Q: What surface of the target does the binder cover?

A: It covers a helical face of the SOS cell division inhibitor from Marinobacter, where hydrophobic patches lie among charged side chains. All structures and binding outcomes here are computed rather than measured.

Q: Here is the target: MANPENLLSDLDQLQDELALALDNQDWERLGQLNARVRPTVEPLMAELEQGRLDATLVRERLEALNRFVAEADAAAVKARDEAKASLKGVSQNRNAAKTYQNVSSNRQR

And here is the starting minibinder: SEEELDPYSPEGLRKFLDENLSGGQIAQRFIREFREGEVKEPEELIAIMALLLFFAKYDPEVAEALREIIEKYPERFGDEYRETAEKFLEALN

The two are predicted to dock like this:
């Protein structure tokens, strides 16, 4: 039977790794770490369901993970918006240069 | 049940886990936005695809959804991003 203290420590370490990866915007690492969330939490849920682990300790950690997911989602939205803006900036500059070129050559697209 | 499960019960915490921490939640939200017509511009689609490739590497369901988008909706990428879409598809395979 797993030691609940070790299971909580494992989850706390995973949370720390998730937070660091998000802080570094390391999306590949986040994808990798996310795959470990369920396997790390399941033994805690088993102990909880058997009455060997305080529900408050589990709830606090699940809520911390949920707050992390909300933060990661917001960061993903921001990353998407910044990438979109960058792509549009390059496209607009190319179009502007193309427009100047067309005016100089008496051609418009 | 009690309808609005006690969030401190084992059953309530199990439900919370399944609904909120199932992995890929972020990717699934973007995929839903595309399917619901909320992604309007090719630049936005490219940005989403580039980000989701990292999730697709560890989640076959995300990978399949991205392949579907590229293969069924190539016009959404426009001529400007056609080669980029092909590179995304190669990365998914």
């Amino acid at each position: 039977m797993a030691n609940p203290e070790n299971l909580l420590s494992d989850l706390d370490q995973l949370q720390d790794e998730l937070a660091l990866a998000l802080d570094n915007q390391d999306w590949e690492r986040l994808g990798q770490l996310n795959a470990r969330v369920r396997p790390t939490v399941e033994p805690l849920m088993a102990e909880l369901e058997q009455g060997r682990l305080d529900a408050t300790l589990v709830r606090e950690r699940l809520e911390a993970l949920n707050r992390f997911v909300a933060e990661a989602d917001a960061a993903a939205v921001k990353a998407r918006d910044e990438a979109k803006a960058s792509l549009k900036g390059v496209s607009q500059n190319r179009n502007a240069a193309k427009t100047y070129q067309n005016v100089s050559s008496n051609r418009q697209r | 049940s009690e309808e609005e499960l006690d969030p401190y019960s084992p059953e309530g915490l199990r439900k919370f886990l399944d609904e909120n921490l199932s992995g890929g939640q972020i990717a699934q939200r973007f995929i839903r936005e595309f399917r619901e017509g909320e992604v309007k511009e090719p630049e936005e689609l490219i940005a989403i695809m580039a980000l989701l490739l990292f999730f697709a590497k560890y989640d076959p369901e995300v990978a399949e959804a991205l392949r579907e988008i590229i293969e069924k909706y190539p016009e959404r990428f426009g001529d400007e991003y056609r080669e980029t879409a092909e590179k995304f598809l190669e990365a998914l395979n």

What happens with the swap A47T, in the binder's third helix?

A: It is predicted to impair binding severely. Ala47 sits against the target's Arg80, Ala83 and Lys84, whereas threonine keeps only Ala83. Its branched side chain may fit poorly between the helices. The starting sequence remains the working design.

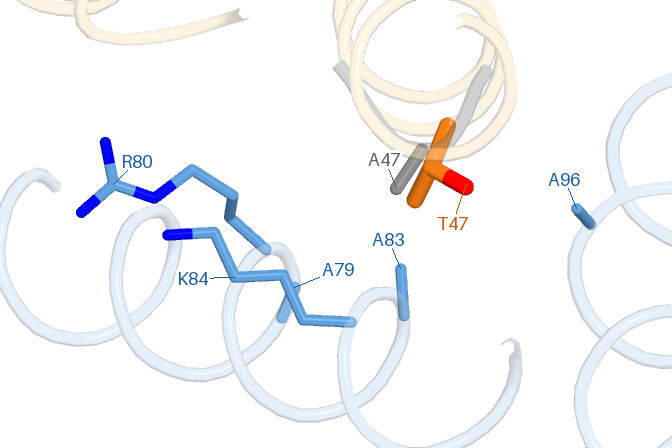
A47T beside target Arg80, Ala83 and Lys84, with the old side chain gray, the new one orange and target residues blue. Dashes in these pictures mark polar contacts in a single prediction; only those that persist from model to model count as bonds in the text.

Q: What about N20T, in the first helix?

A: This swap is computed to be favorable and enters the working design. Asn20 rests against the target's Asn66. Threonine keeps that contact, adds a hydrogen bond to it and reaches Leu65. Having both a hydroxyl and a methyl group plausibly suits this partly polar, partly hydrophobic spot.

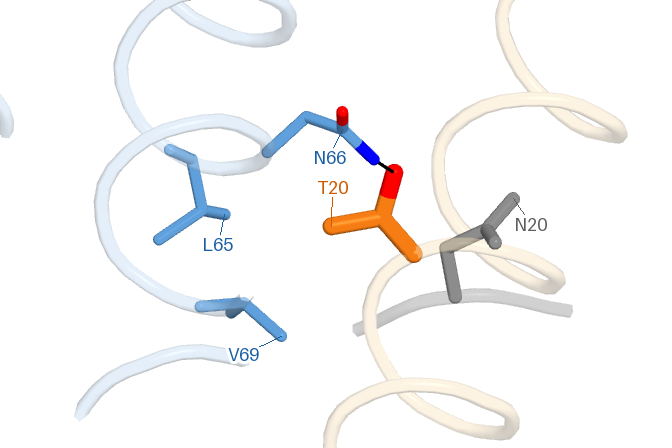
N20T with target Leu65, Asn66 and Val69.

Q: And Q25E together with F30H, in the second helix?

A: The pair is predicted to improve binding, and both are carried forward. Gln25 only grazes the target's Asn34 and Val69, and glutamate makes no lasting contact. Phe30 lies against the target's Ala76, Val77 and Arg80, while histidine hydrogen-bonds to Asp73 instead. The binder also settles into a different position, bringing its Ile46 and Ala47 onto the target's Trp27. Neither swap can be credited alone.

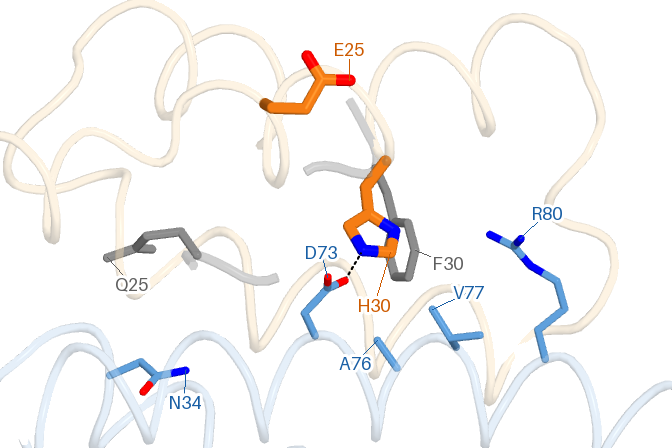
Q25E and F30H with target Asn34, Asp73, Ala76, Val77 and Arg80.

Q: How does F54R fare, in the third helix?

A: Predicted binding is about the same, so the working design keeps Phe54. That ring now lies against the target's Asn34, Val37, Phe68 and Val69. Arginine loses Phe68 but hydrogen-bonds to Asn34 and the Leu65 backbone, while binder Thr20 loses its hydrogen bond. The gains and losses may cancel.

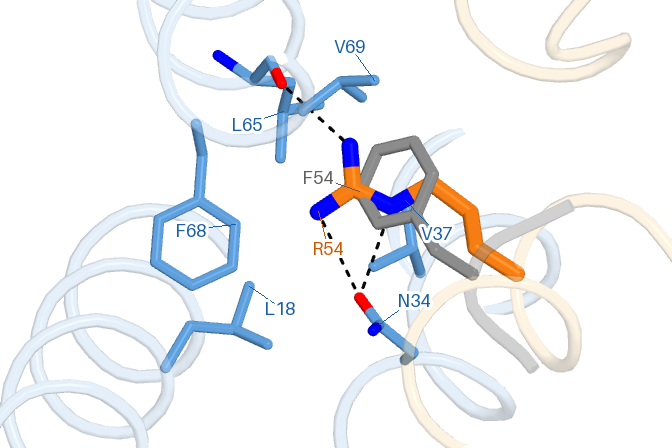
F54R with target Asn34, Val37, Leu65, Phe68 and Val69.

Q: What does its neighbor do with L53A?

A: The swap is computed to be neutral and is not kept. Leu53 touches the target's Gly31; with alanine, that contact gives way to a backbone hydrogen bond to Asn34. The leucine side chain seems dispensable.

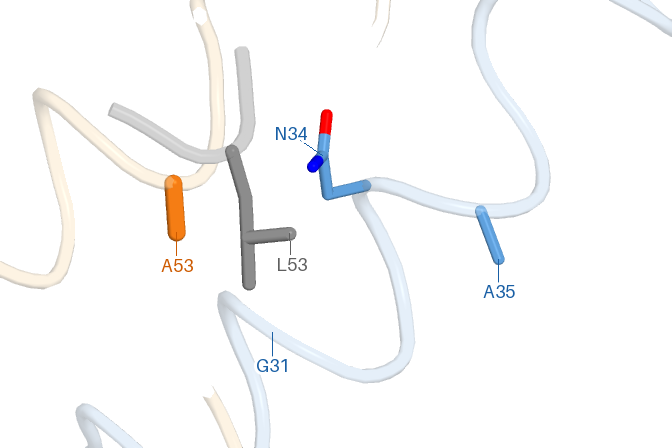
L53A with target Gly31, Asn34 and Ala35.

Q: Suppose T20F and I46W go in together, in the first and third helices?

A: That variant is computed to be strongly unfavorable, and both swaps are dropped. Phe20 extends the contact with the target's Leu65 and Asn66 to Leu62 and Val69, but cannot make threonine's hydrogen bond. Trp46 meets the target's Trp27, as isoleucine does, and binder Glu44 loses its salt bridge to Arg80. The added bulk may disturb the fit, but the blame cannot be assigned to either swap.

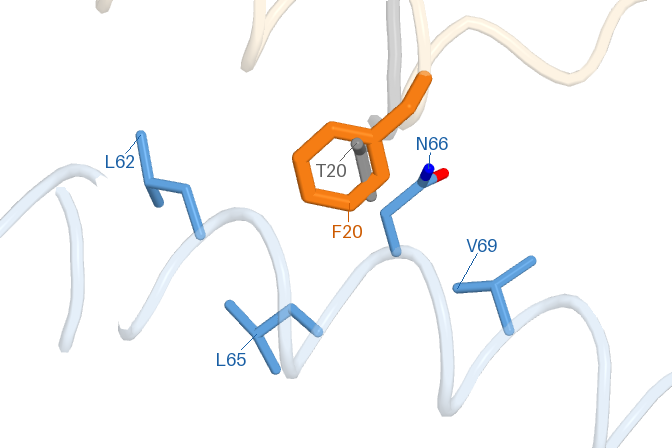
T20F with target Leu62, Leu65, Asn66 and Val69.

Q: What comes of L13F, in the first helix?

A: It is predicted to impair binding greatly, so leucine stays. Leu13 nestles among the target's Leu48, Ala55, Val58, Arg59 and Leu62. Phenylalanine keeps these and adds Met45, but binder Arg14 loses Met45 and binder Leu17 loses Leu62. The ring probably crowds a pocket that leucine already fills.

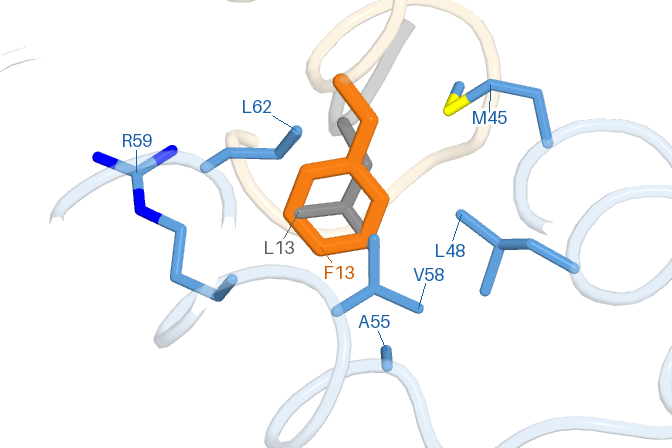
L13F with target Met45, Leu48, Ala55, Val58, Arg59 and Leu62.

Q: Back at position 54, what about F54H?

A: Predicted binding is essentially unchanged, and the swap is set aside. Histidine retains phenylalanine's partners, adds the target's Leu65 and hydrogen-bonds to Asn34. As with arginine, binder Thr20 loses its hydrogen bond, which may offset the gain.

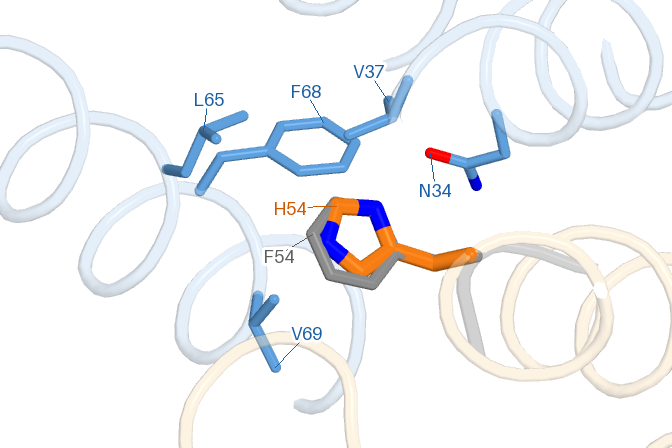
F54H with target Asn34, Val37, Leu65, Phe68 and Val69.

Q: How does A47W compare with the working design?

A: It is computed to be unfavorable and is left out. Ala47 now faces the target's Trp27 and Ala76. Tryptophan also reaches Leu22, Gln25, Ala75 and Ala79, but binder Ala50 loses the target's Leu30 and the Glu44 salt bridge goes. Taken with the threonine variant, this suggests that a small residue lets the helix lie close, in either binder position.

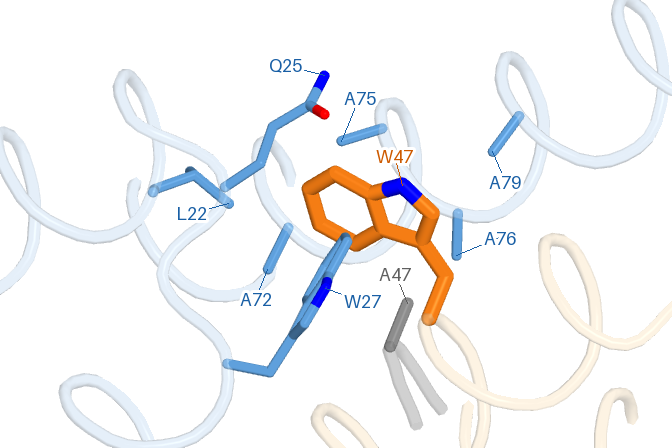
A47W with target Leu22, Gln25, Trp27, Ala75, Ala76 and Ala79.

Q: What about I48E in the third helix with F88N in the fifth?

A: Together they are predicted to impair binding, and neither is kept. Ile48 only brushes the target's Ala76 and Arg80. Glutamate forms a salt bridge with Arg80, but binder Glu44 loses its own, so the bridge merely changes hands. Phe88 covers the target's Glu28 and Gly31, while asparagine has no stable partner. Either swap could be responsible.

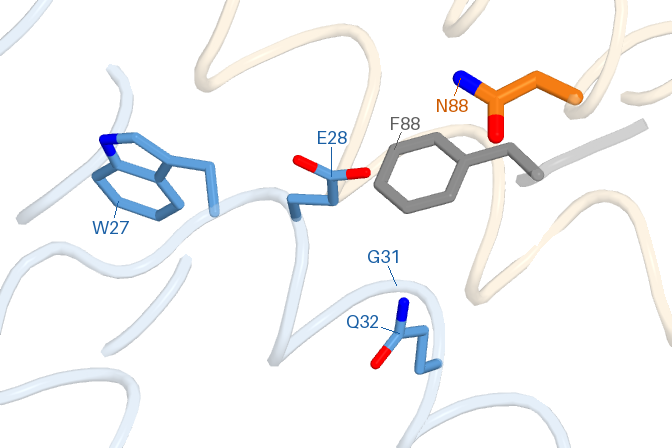
F88N with target Trp27, Glu28, Gly31 and Gln32.

Q: What does F54N do?

A: It is computed to be roughly neutral, so Phe54 stays. Asparagine hydrogen-bonds to the target's Asn34 but gives up Val37, Phe68 and Val69. Meanwhile binder Leu21 picks up Val37 and Leu65, and binder Tyr58 hydrogen-bonds to Glu42. The bond to Asn34, shared by all three replacements, may help compensate for losing phenylalanine.

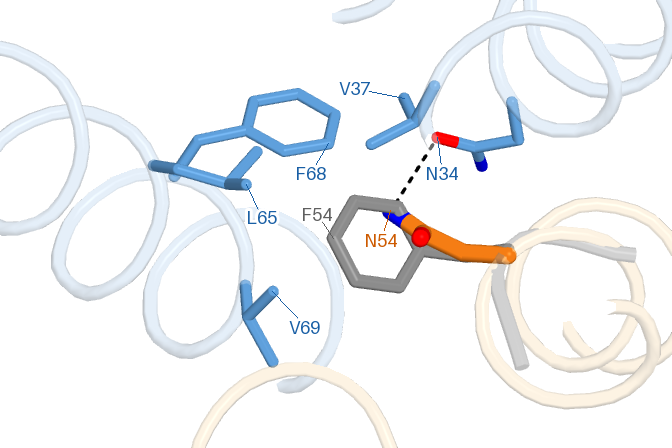
F54N with target Asn34, Val37, Leu65, Phe68 and Val69.

Q: And F55V, next along the helix?

A: A large impairment of binding is predicted, so the working design is unchanged. Phe55 reaches the target's Val69, whereas valine has no persistent target contact. Valine is probably too short, and its branching may also suit the helix less well.

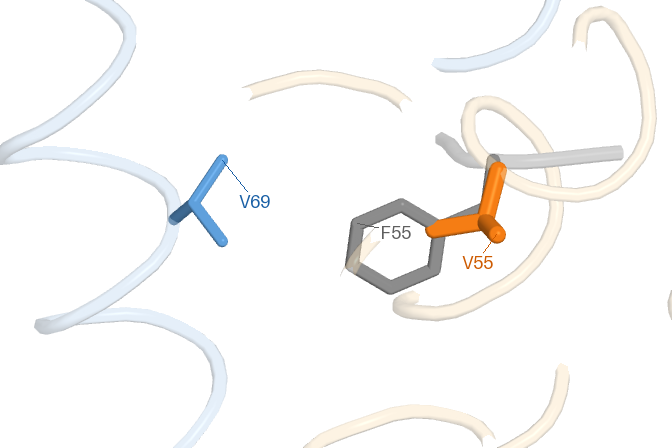
F55V with target Val69.

Q: What happens with T20Y?

A: Predicted binding hardly changes, and threonine is retained. Tyrosine still touches the target's Asn66, but without the hydrogen bond or the Leu65 contact. So neither seems essential, and a large ring can be tolerated here. The contacts do not explain why those losses cost so little.

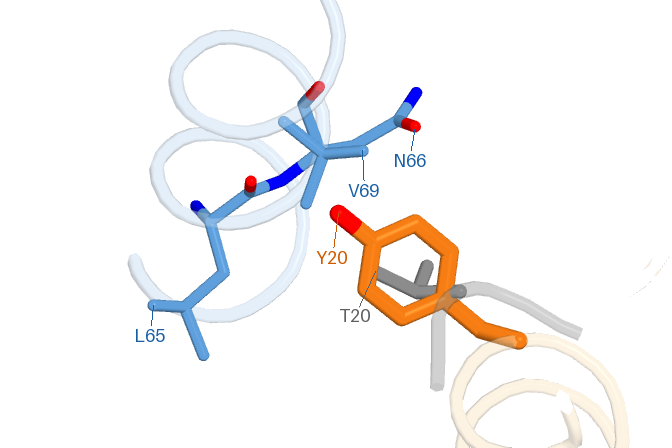
T20Y with target Leu65, Asn66 and Val69.

Q: How about L21F, beside it?

A: This too is computed to be neutral and is not adopted. Leu21 leans on the target's Arg38, and phenylalanine adds Val37. Against that, binder Arg14 comes near the like-charged Arg38, and the Glu44 salt bridge is lost, possibly cancelling the gain.

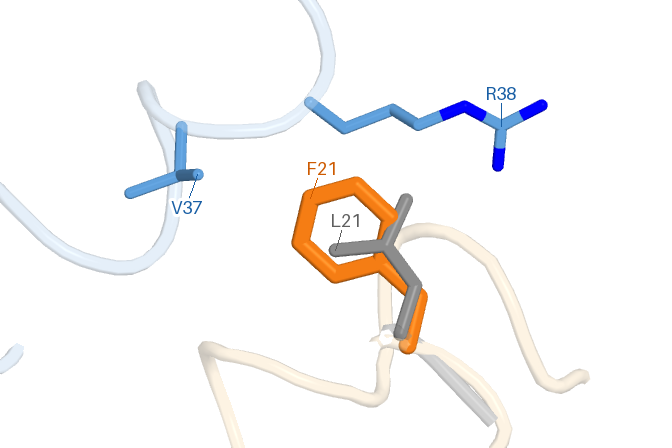
L21F with target Val37 and Arg38.

Q: What of Y8K, in the loop before the first helix?

A: Binding is predicted to stay much the same, and Tyr8 remains. Tyrosine lies across the target's Ala55, Thr56 and Arg59, while lysine only skims Ala55 and Arg59. Binder Pro7 also loses its backbone hydrogen bond to Arg59. This edge of the interface appears to contribute little.

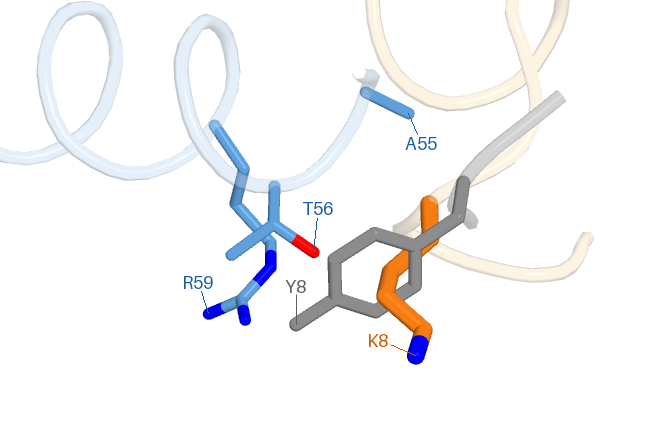
Y8K with target Ala55, Thr56 and Arg59.

Q: And L21W?

A: The computed effect is neutral, so leucine stays. Tryptophan trades the target's Arg38 for Val37, Val41 and Leu65, but binder Leu13, Phe16 and Leu17 lose Leu62, Asn66 and Val41, respectively. As with phenylalanine, there seems to be room for a ring without a net benefit.

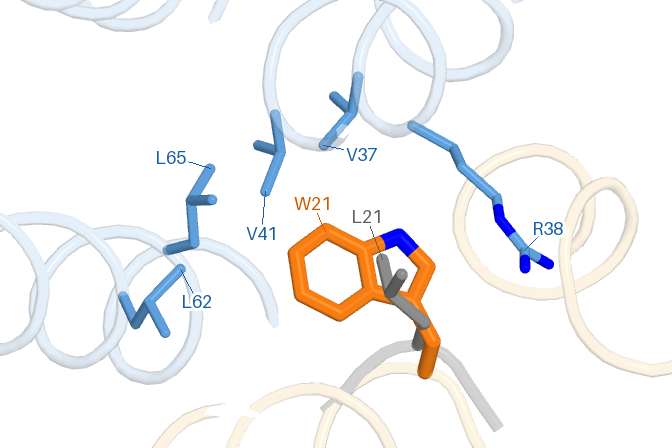
L21W with target Val37, Arg38, Val41, Leu62 and Leu65.

Q: What does E43V do, early in the third helix?

A: It is predicted to improve binding and joins the working design. Glu43 hydrogen-bonds to the target's Trp27, whereas valine makes only glancing contact with Trp27 and Ala83. Nearby, binder Glu38 gains a backbone hydrogen bond to the target's Arg80, and binder Glu44 meets Ala83. The benefit may come from these neighbors settling closer, rather than from valine's own contacts.

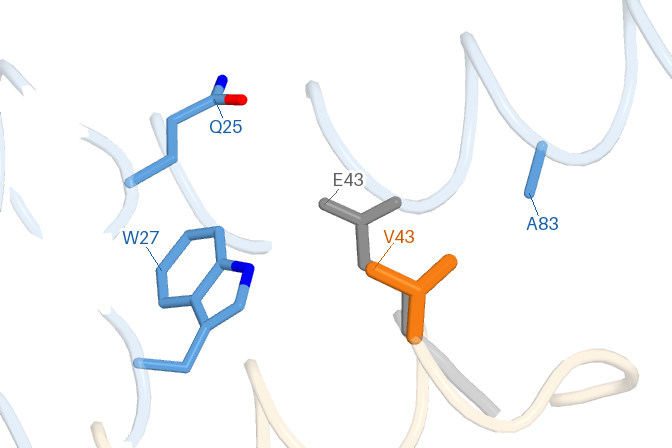
E43V with target Gln25, Trp27 and Ala83.

Q: Which design comes out best overall?

A: The one carrying N20T, Q25E, F30H and E43V. It is predicted to bind far better than the start, with a confidently modelled interface.

Its sequence is: SEEELDPYSPEGLRKFLDETLSGGEIAQRHIREFREGEVKEPVELIAIMALLLFFAKYDPEVAEALREIIEKYPERFGDEYRETAEKFLEALN

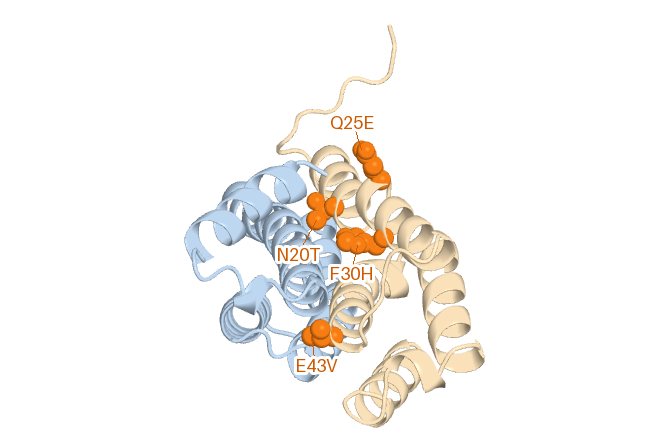
The final complex, with the target pale blue, the binder pale orange and side chains that differ from the start as orange spheres.

Q: What does this target want from a binder?

A: The predictions favor hydrophobic side chains of the appropriate size at a few binder positions: leucine at 13 in the pocket around the target's Leu48, Val58 and Leu62, alanine at 47 against Trp27 and Ala76, and phenylalanine at 55 reaching Val69. They prefer threonine to asparagine at 20, by the target's Leu65 and Asn66, and valine to glutamate at 43. Glu25 and His30 are favored as a pair, with the histidine bonding to the target's Asp73.

Around these, the modelled salt bridges join binder Arg14 to Glu42 and Glu49, binder Arg29 to Asp73, binder Glu33 and Glu44 to Arg80, and binder Lys87 to Glu28, though their individual worth is not isolated. Binder positions 8, 21, 53 and 54 tolerate the swaps tried.

The predictions argue against enlarging 13 or 47, shortening 55, and combining T20F with I46W or I48E with F88N. A side chain that touches more of the target is not necessarily favored, especially when its neighbors lose their hold.